# Designing a minibinder against Tubulinosematidae eIF4E

The target is eukaryotic translation initiation factor 4E (eIF4E) from Tubulinosematidae, or possibly one domain of it.

Target sequence: MPCAMDGQYLLQTPWTFWYDCKVKKNATHEEWQDSLHKIATVTDVPTLLYALENIEPLDSWPVSSNLHIFREDIKPAWEDKYNVGGGKWIFEVVRGDDSLDIQEVWKKTVSLCISENIPDELICGVVFSPRRVVNRFSIWTCEKSDSVLNIGKMWKDLVGSEKYADFYFRSNREQLEGGQYWNKNLFTV

Starting minibinder: MKKFIINGFELSDDESPEEVLEILRKKDPYAYLILGPRLRKKGLTEEEIKEEIERIFKEFVERLKKQ

Backbone model:
Amino acid sequence: MPCAMDGQYLLQTPWTFWYDCKVKKNATHEEWQDSLHKIATVTDVPTLLYALENIEPLDSWPVSSNLHIFREDIKPAWEDKYNVGGGKWIFEVVRGDDSLDIQEVWKKTVSLCISENIPDELICGVVFSPRRVVNRFSIWTCEKSDSVLNIGKMWKDLVGSEKYADFYFRSNREQLEGGQYWNKNLFTV
Amino acid sequence: MKKFIINGFELSDDESPEEVLEILRKKDPYAYLILGPRLRKKGLTEEEIKEEIERIFKEFVERLKKQ
């Protein structure tokens, strides 16, 4: 069988790892942006997988921090031109619940989002967000139409269970307009 | 928090090429999720996909040895 060429293990686009942590209770938007750090950009599958190993264990990341993996040139902020018109799928796991391995959830989520199972660049990035009660996983998309439904279904099939079956989608922008339109779930699967 | 350099990540001097390969082999299911669709479109069987992933890992490690 012929050897794979260099393009075989290149990612479709480069992906950038970012990190931020809570600066203070009432941080301004500018203060939050100053806390956002670019860690590294990866361009191939072995490097990505090695990078995922290096960020474990996820339990060691501080509560209220965020770990982001976004396509190169997409800032992991809702104001970015690719994010502002889109939304995010959300999945939450209770902290300390040993019935679900969050390392596996994260690795499967990243792998799904980077895989060519999703035929275009609909996915902008993924976020791991440890919080006081739950660990939140989010898949950010550039659209908020029915085109995102298959992502949620595939994600639920991949990481969901009878205990953890609540996958919901929310717009990124509704928060900017205040309480005008509650942060409602646009889709569920 | 670890710092990452060069193609996103710096491999530690403390990790031998064999240790890197072992780390990557544990990630084989995720490589399959990422690359399977592309390789399947090129006509590879499921067995050939698994063989190709192993080859990719070994080639990556061989490149590290030559740096």
């Amino acid at each position: 069988m012929p050897c794979a060429m260099d393009g075989q293990y290149l990612l479709q686009t480069p992906w950038t790892f970012w990190y931020d942590c809570k600066v203070k209770k009432n941080a301004t938007h500018e203060e939050w942006q100053d806390s956002l750090h670019k860690i590294a950009t990866v361009t191939d599958v072995p490097t990505l997988l090695y990078a995922l190993e290096n960020i474990e264990p996820l339990d060691s990341w501080p509560v209220s921090s965020n770990l982001h993996i976004f396509r190169e040139d997409i800032k992991p902020a809702w104001e970015d031109k690719y994010n502002v018109g889109g939304g995010k799928w959300i999945f939450e796991v209770v902290r300390g619940d040993d019935s679900l391995d969050i390392q596996e959830v994260w690795k499967k989520t990243v792998s799904l989002c980077i895989s060519e199972n999703i035929p275009d660049e609909l996915i902008c990035g993924v976020v791991f967000s440890p919080r006081r009660v739950v660990n939140r996983f989010s898949i950010w998309t550039c659209e908020k139409s029915d085109s995102v439904l298959n992502i949620g279904k595939m994600w639920k099939d991949l990481v969901g269970s009878e205990k953890y079956a609540d996958f919901y989608f929310r717009s990124n922008r509704e928060q900017l307009e205040g309480g005008q339109y509650w942060n409602k779930n646009l889709f569920t699967v | 928090m670890k710092k990452f350099i060069i193609n996103g990540f710096e491999l530690s001097d403390d990790e031998s090429p064999e240790e890197v390969l072992e780390i990557l082999r544990k990630k084989d299911p995720y490589a399959y999720l990422i690359l399977g669709p592309r390789l399947r479109k090129k006509g590879l069987t499921e067995e050939e996909i698994k063989e190709e992933i192993e080859r990719i890992f070994k080639e990556f490690v061989e490149r590290l040895k030559k740096q």

All structures and effects on binding here are computed, not measured, with each outcome reflecting how a structure prediction model rates the interface.

## 1. What does K27E + P37M do?

Both positions lie in the binder's first helix. K27 forms salt bridges with target E53 and E56 and rests against L49 and K107, while P37 touches target N117.

Result: The pair is predicted to diminish binding sharply, with no reliable placement on the target. Glutamate facing two acidic residues is a plausible cause, though P37M may contribute. The starting sequence remains the working design.

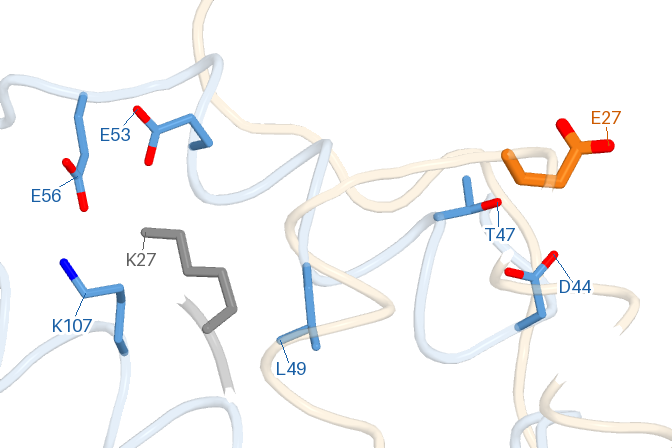
K27E overlaid on the earlier pose near target E53, E56 and K107, with the old side chain gray, the new one orange and target residues blue. Each close-up shows one of several predicted models, with close polar atoms joined by dashes; the text goes by what most predictions agree on, which may be fewer bonds.

## 2. How does S12Y + L24E + K27E fare?

Binder loop residue S12 has no consistent contact. L24, in the first helix, leans on target P46, and K27 holds its salt bridges.

Result: This variant comes out far behind in the prediction and has no dependable pose. It may repeat the charge repulsion at position 27 while also putting a charge against a nonpolar proline.

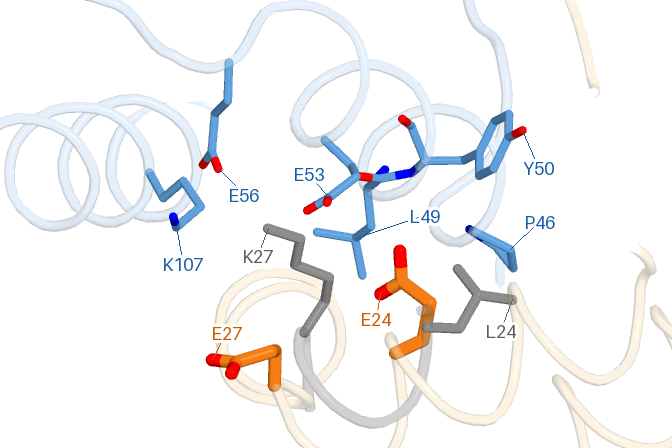
K27E and L24E overlaid on the earlier pose, near target P46, E53 and E56.

## 3. What happens with F9I + L35W?

The binder's F9 sits in a loop against target A40. L35, in the first helix, meets target Y9 and V45.

Result: A much weaker binder is expected, and the model cannot place it confidently. Tryptophan may be too bulky for the leucine's space, but the two substitutions cannot be separated.

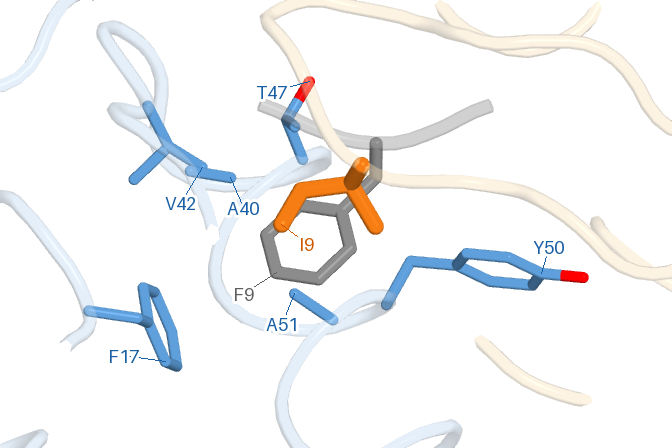
F9I beside target A40, V42, T47 and Y50.

## 4. What about F4R + F9Q + L11F?

All three are binder loop positions. F4 contacts target I39 and N54, F9 contacts A40, and L11 has no regular partner.

Result: The trio is predicted to boost binding and becomes the working design. R4 only grazes target Y50, and neither Q9 nor F11 holds a contact, so the contacts do not explain the gain. The original phenylalanines are apparently dispensable.

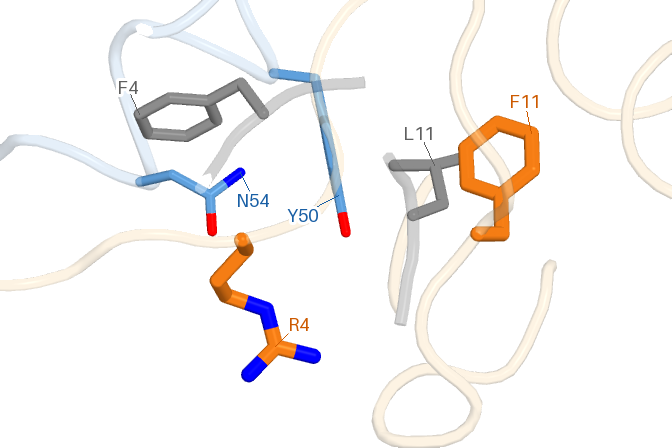
F4R and L11F near target Y50 and N54, with the old binder overlaid on the new pose.

## 5. How does I6L + L33I compare?

Binder loop residue I6 brushes target I39 and A40. L33, in the first helix, rests on target S111.

Result: The variant is inferior by the score. L6 loses those light contacts, I33 keeps S111, and binder R63 gains a hydrogen bond to target Q8. Isoleucine branches close to the backbone and may suit this helix less well than leucine.

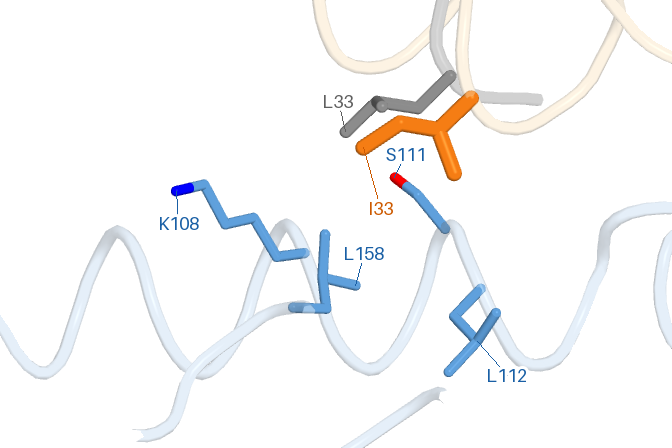
L33I among target K108, S111, L112 and L158.

## 6. What does M1I + P37Y + R38K change?

Binder M1 has no lasting contact, and P37 just reaches target N117. Its helix neighbor R38 lies against target Y9, hydrogen-bonds to the L10 backbone and forms a salt bridge with E116.

Result: This is a far poorer predicted binder, and it is set aside. I1 stays free, Y37 settles on N117, and binder L33 reaches target L158. K38 keeps the salt bridge but loses Y9 and the backbone bond, suggesting that charge alone cannot replace arginine's broad, hydrogen-bonding tip.

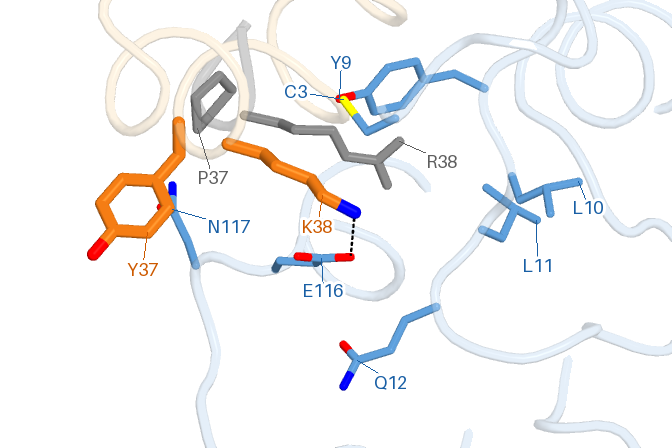
R38K and P37Y near target Y9, L10, E116 and N117.

## 7. Where does Q9I + L33I land?

In the working design, loop residue Q9 has no stable partner, and L33 sits on target S111.

Result: It lands behind in the prediction. I9 meets target V42, T47 and Y50, and I33 touches K108 and S111, but binder F60 loses target T47. L33I has now appeared in two losing pairs, making it a suspect, though it is never tested alone.

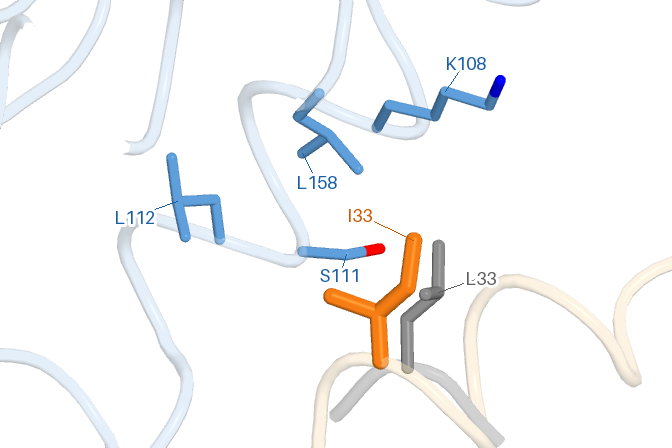
L33I next to target K108, S111 and L158.

## 8. How does L35F + L39I perform?

These first-helix leucines both touch target Y9, and L35 also touches V45.

Result: Predicted binding falls steeply, leaving no trustworthy pose. Both replacements are hydrophobic, so shape is the likelier problem. As in round 3, an aromatic ring at position 35 may crowd the site.

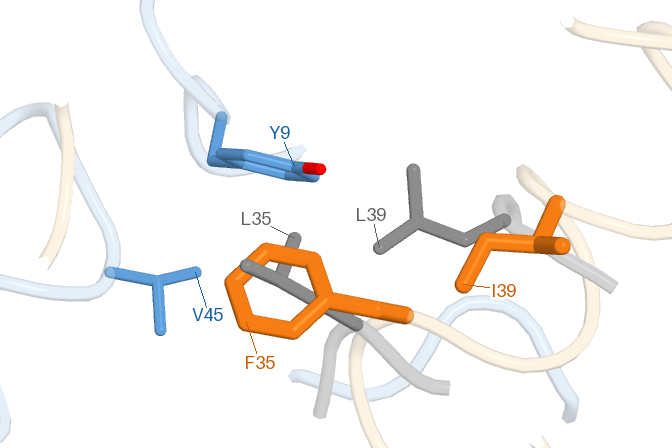
L35F and L39I beside target Y9 and V45.

## 9. What comes of L24V + I34R + L39K?

Along the binder's first helix, L24 contacts target P46, I34 contacts V45 and S111, and L39 contacts Y9.

Result: The design is far inferior by the score, and its placement is uncertain. Two hydrophobic side chains become charged and another gets shorter, which probably disrupts packing against this largely nonpolar surface.

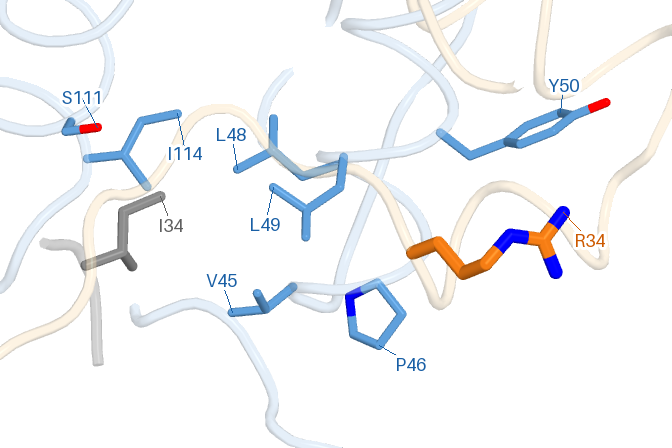
I34R overlaid on the earlier pose, near target V45, L48, L49 and S111.

## 10. What is the effect of I34L + E59N?

Binder I34 nestles against target V45 and S111. E59, in the second helix, touches target G7.

Result: The model expects a much weaker binder and finds no convincing pose. Position 34 may need isoleucine's particular shape, although E59N could equally be responsible.

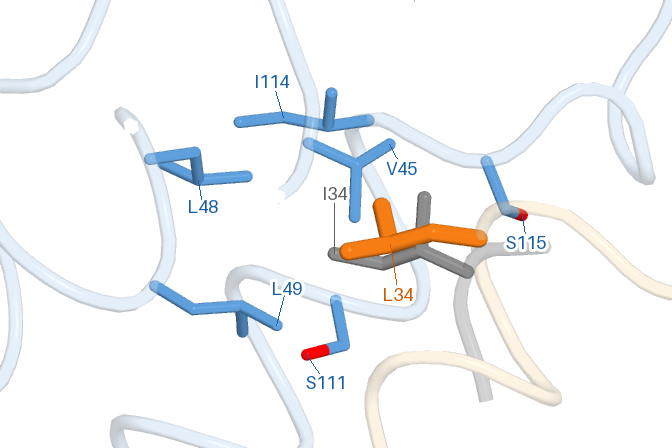
I34L near target V45, L49, S111 and I114.

## 11. How does K3L + E15M turn out?

In the binder's loops, K3 skims target N54 and E15 hydrogen-bonds to target Y50.

Result: The pair comes out well behind in the prediction. L3 gains target I39, I55 and W61, while M15 lies against Y50 without the hydrogen bond, and binder F60 loses target T47. The added hydrophobic contact may not repay those losses.

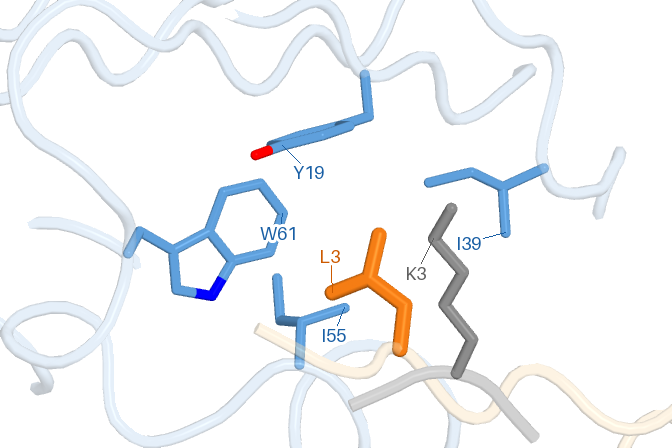
K3L with target Y19, I39, I55 and W61.

## 12. What does K26H + E52W do?

K26, in the binder's first helix, has no persistent contact. E52, in the second, lightly touches target Y9.

Result: This is a poorer predicted binder. H26 stays unengaged, while W52 reaches target C3, Q8 and Y9. Binder Q9 also bonds to the target's T41 backbone, and F11 meets target A40 and T47. These gains leave the decline unexplained.

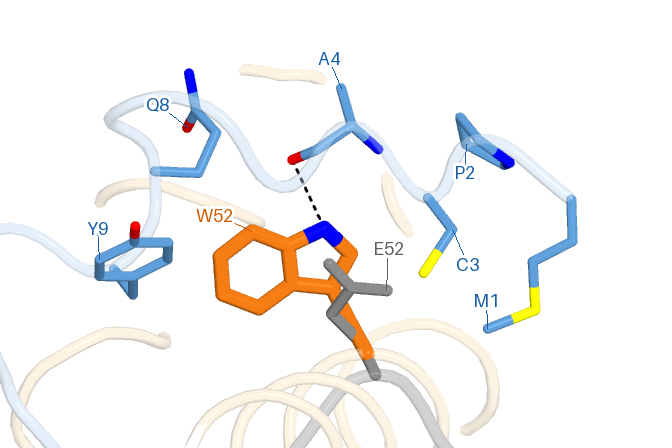
E52W beside target C3, Q8 and Y9.

## 13. What happens with I6Q + E15L + L35I?

Binder I6 lies at the edge of target I39 and A40, E15 bonds to Y50, and L35 rests on Y9 and V45.

Result: The substitutions are predicted to diminish binding greatly, and the binder shifts. Q6 grazes target S60, L15 touches Y50 without bonding, and I35 keeps only a faint contact with V45. Binder I5 and Y30 pick up target I39 and S111, respectively, but that probably cannot offset the weakened anchors at 15 and 35.

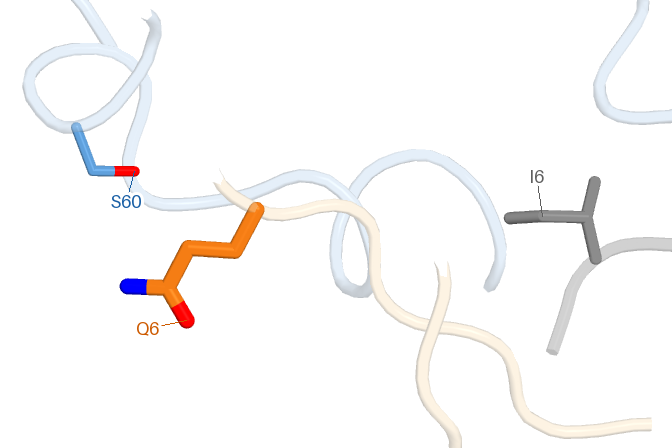
I6Q near target S60, with the old binder overlaid on the new pose.

## 14. How does I5E + L24R fare?

Binder loop residue I5 makes slight contact with target N54, and L24 covers target P46.

Result: A far weaker binder is expected, with no settled pose. Glutamate, valine and arginine at position 24 have all appeared in large losses, always alongside other changes. That pattern suggests P46 favors a nonpolar partner with leucine's reach.

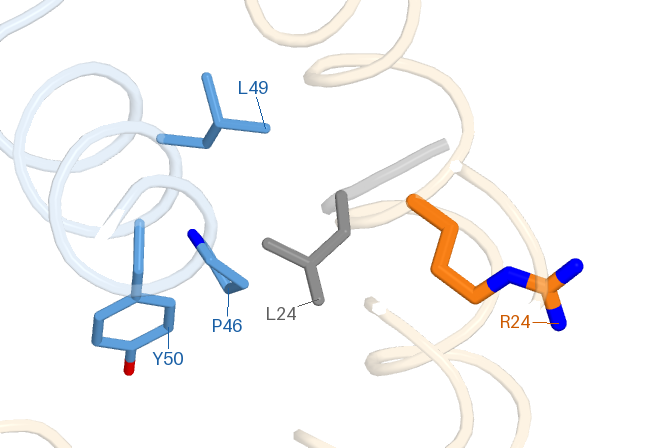
L24R overlaid on the earlier pose, near target P46, L49 and Y50.

## 15. What about K3R + R38T?

Binder K3 only just meets target N54. R38 engages target Y9, the L10 backbone and E116.

Result: The variant is markedly inferior by the score. R3 finds no steady partner, and T38 retains just a hydrogen bond to E116. Like lysine in round 6, threonine misses Y9 and L10, which again points to the value of arginine.

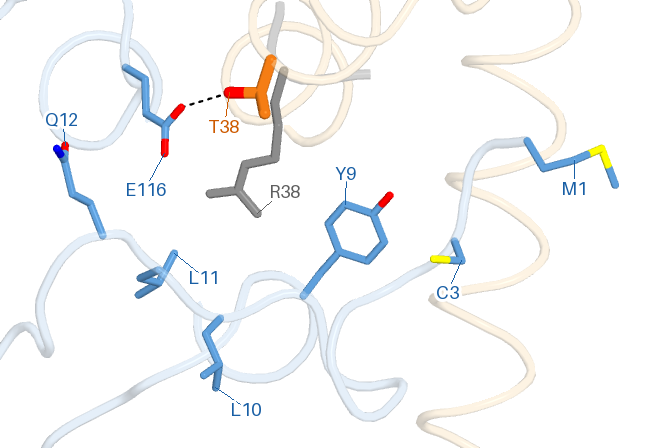
R38T near target Y9, L10 and E116.

## 16. How does M1W + E15Q compare?

M1, at the binder's N terminus, has no fixed partner, while E15 hydrogen-bonds to target Y50.

Result: It trails the working design in the prediction. W1 contacts target N54, and Q15 both touches Y50 and keeps the bond. A neutral amide may accept that bond less strongly than a carboxylate, but the tryptophan's role is unresolved.

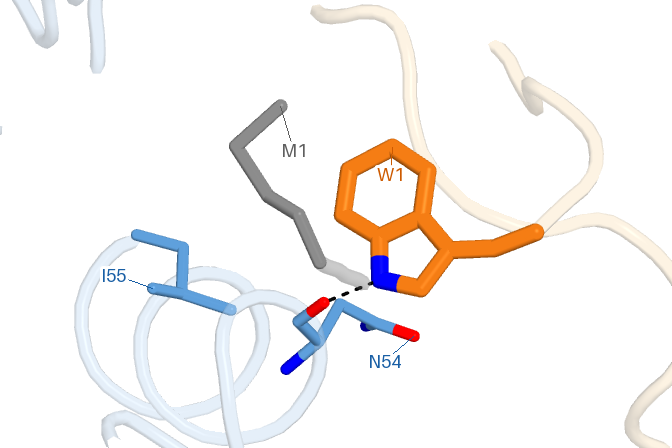
M1W near target N54 and I55, with the old binder overlaid on the new pose.

## 17. What does I34E + K42A + F60A change?

In the binder's first helix, I34 meets target V45 and S111, and K42 brushes Y9. F60, in the second, lies over target P46 and T47.

Result: Predicted binding drops heavily, and no reliable pose emerges. Putting a charge against V45 while removing the ring over P46 plausibly undermines the hydrophobic center of the interface.

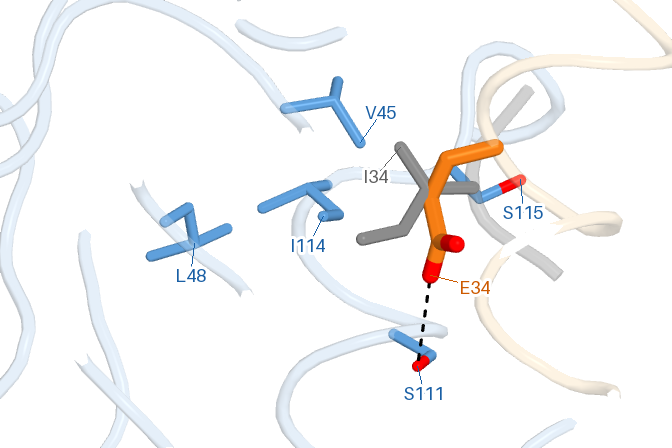
I34E among target V45, L48, S111 and I114.

## 18. Where does Q9I + K27N land?

Binder Q9 lacks a consistent contact. K27 rests against target L49 and forms a salt bridge with E53.

Result: The pair is superior by the score and becomes the working design. N27 keeps L49 and hydrogen-bonds to both target E53 and K107. Binder K26 now reaches target E53, and E15 adds packing against target Y50. A neutral amide plausibly suits a spot between opposite charges, where lysine or glutamate would each repel one side. I9 has no steady contact, but its contribution cannot be excluded.

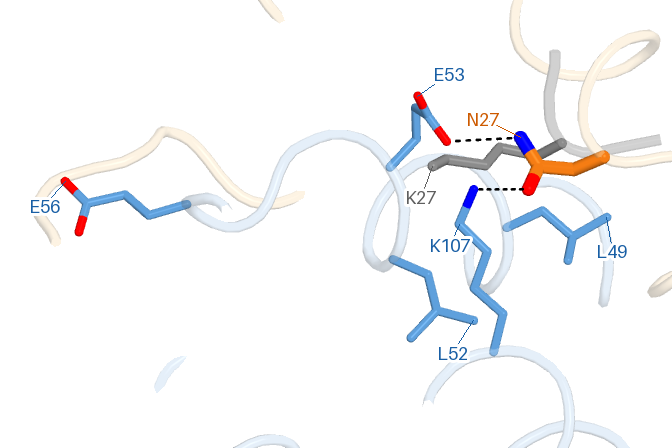
K27N with target L49, E53, E56 and K107.

## The final design

The round 18 design is the best overall and a far better predicted binder than the start, with a confidently modeled interface. It carries F4R + F9I + L11F + K27N.

Final sequence: MKKRIINGIEFSDDESPEEVLEILRKNDPYAYLILGPRLRKKGLTEEEIKEEIERIFKEFVERLKKQ

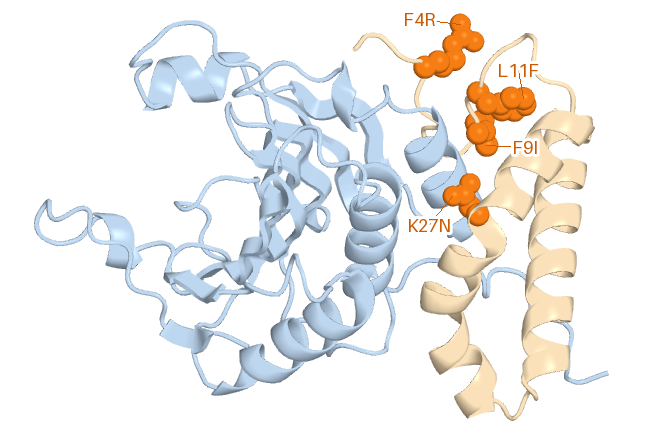
The final complex, with the target pale blue, the binder pale orange and side chains that differ from the start as orange spheres.

## What this target wants

Every round combines substitutions, so preferences at single positions are inferences.

The predictions favor a closely fitted hydrophobic center. Binder L24, I34, L35, I56, F57 and F60 cover target V45, P46 and L49, while L33 meets target S111 and L158. Leucine is favored at 24, 33 and 35, and isoleucine at 34.

Around that center, they favor specific polar partners. Arginine at binder position 38 joins target E116 and the backbone of Q8 and L10, and glutamate at 15 bonds to target Y50. Asparagine at 27 bridges target E53 and K107, with neighboring K26 supplying the salt bridge to E53. Binder Y30, which is never varied, hydrogen-bonds to target E104.

The predictions argue against charges at binder positions 24 and 34, aromatic rings at 35, glutamate at 27, and replacing E15 or R38. The N-terminal loop tolerates some change, but extra hydrophobic contacts at the edges of the interface do not by themselves signal stronger predicted binding.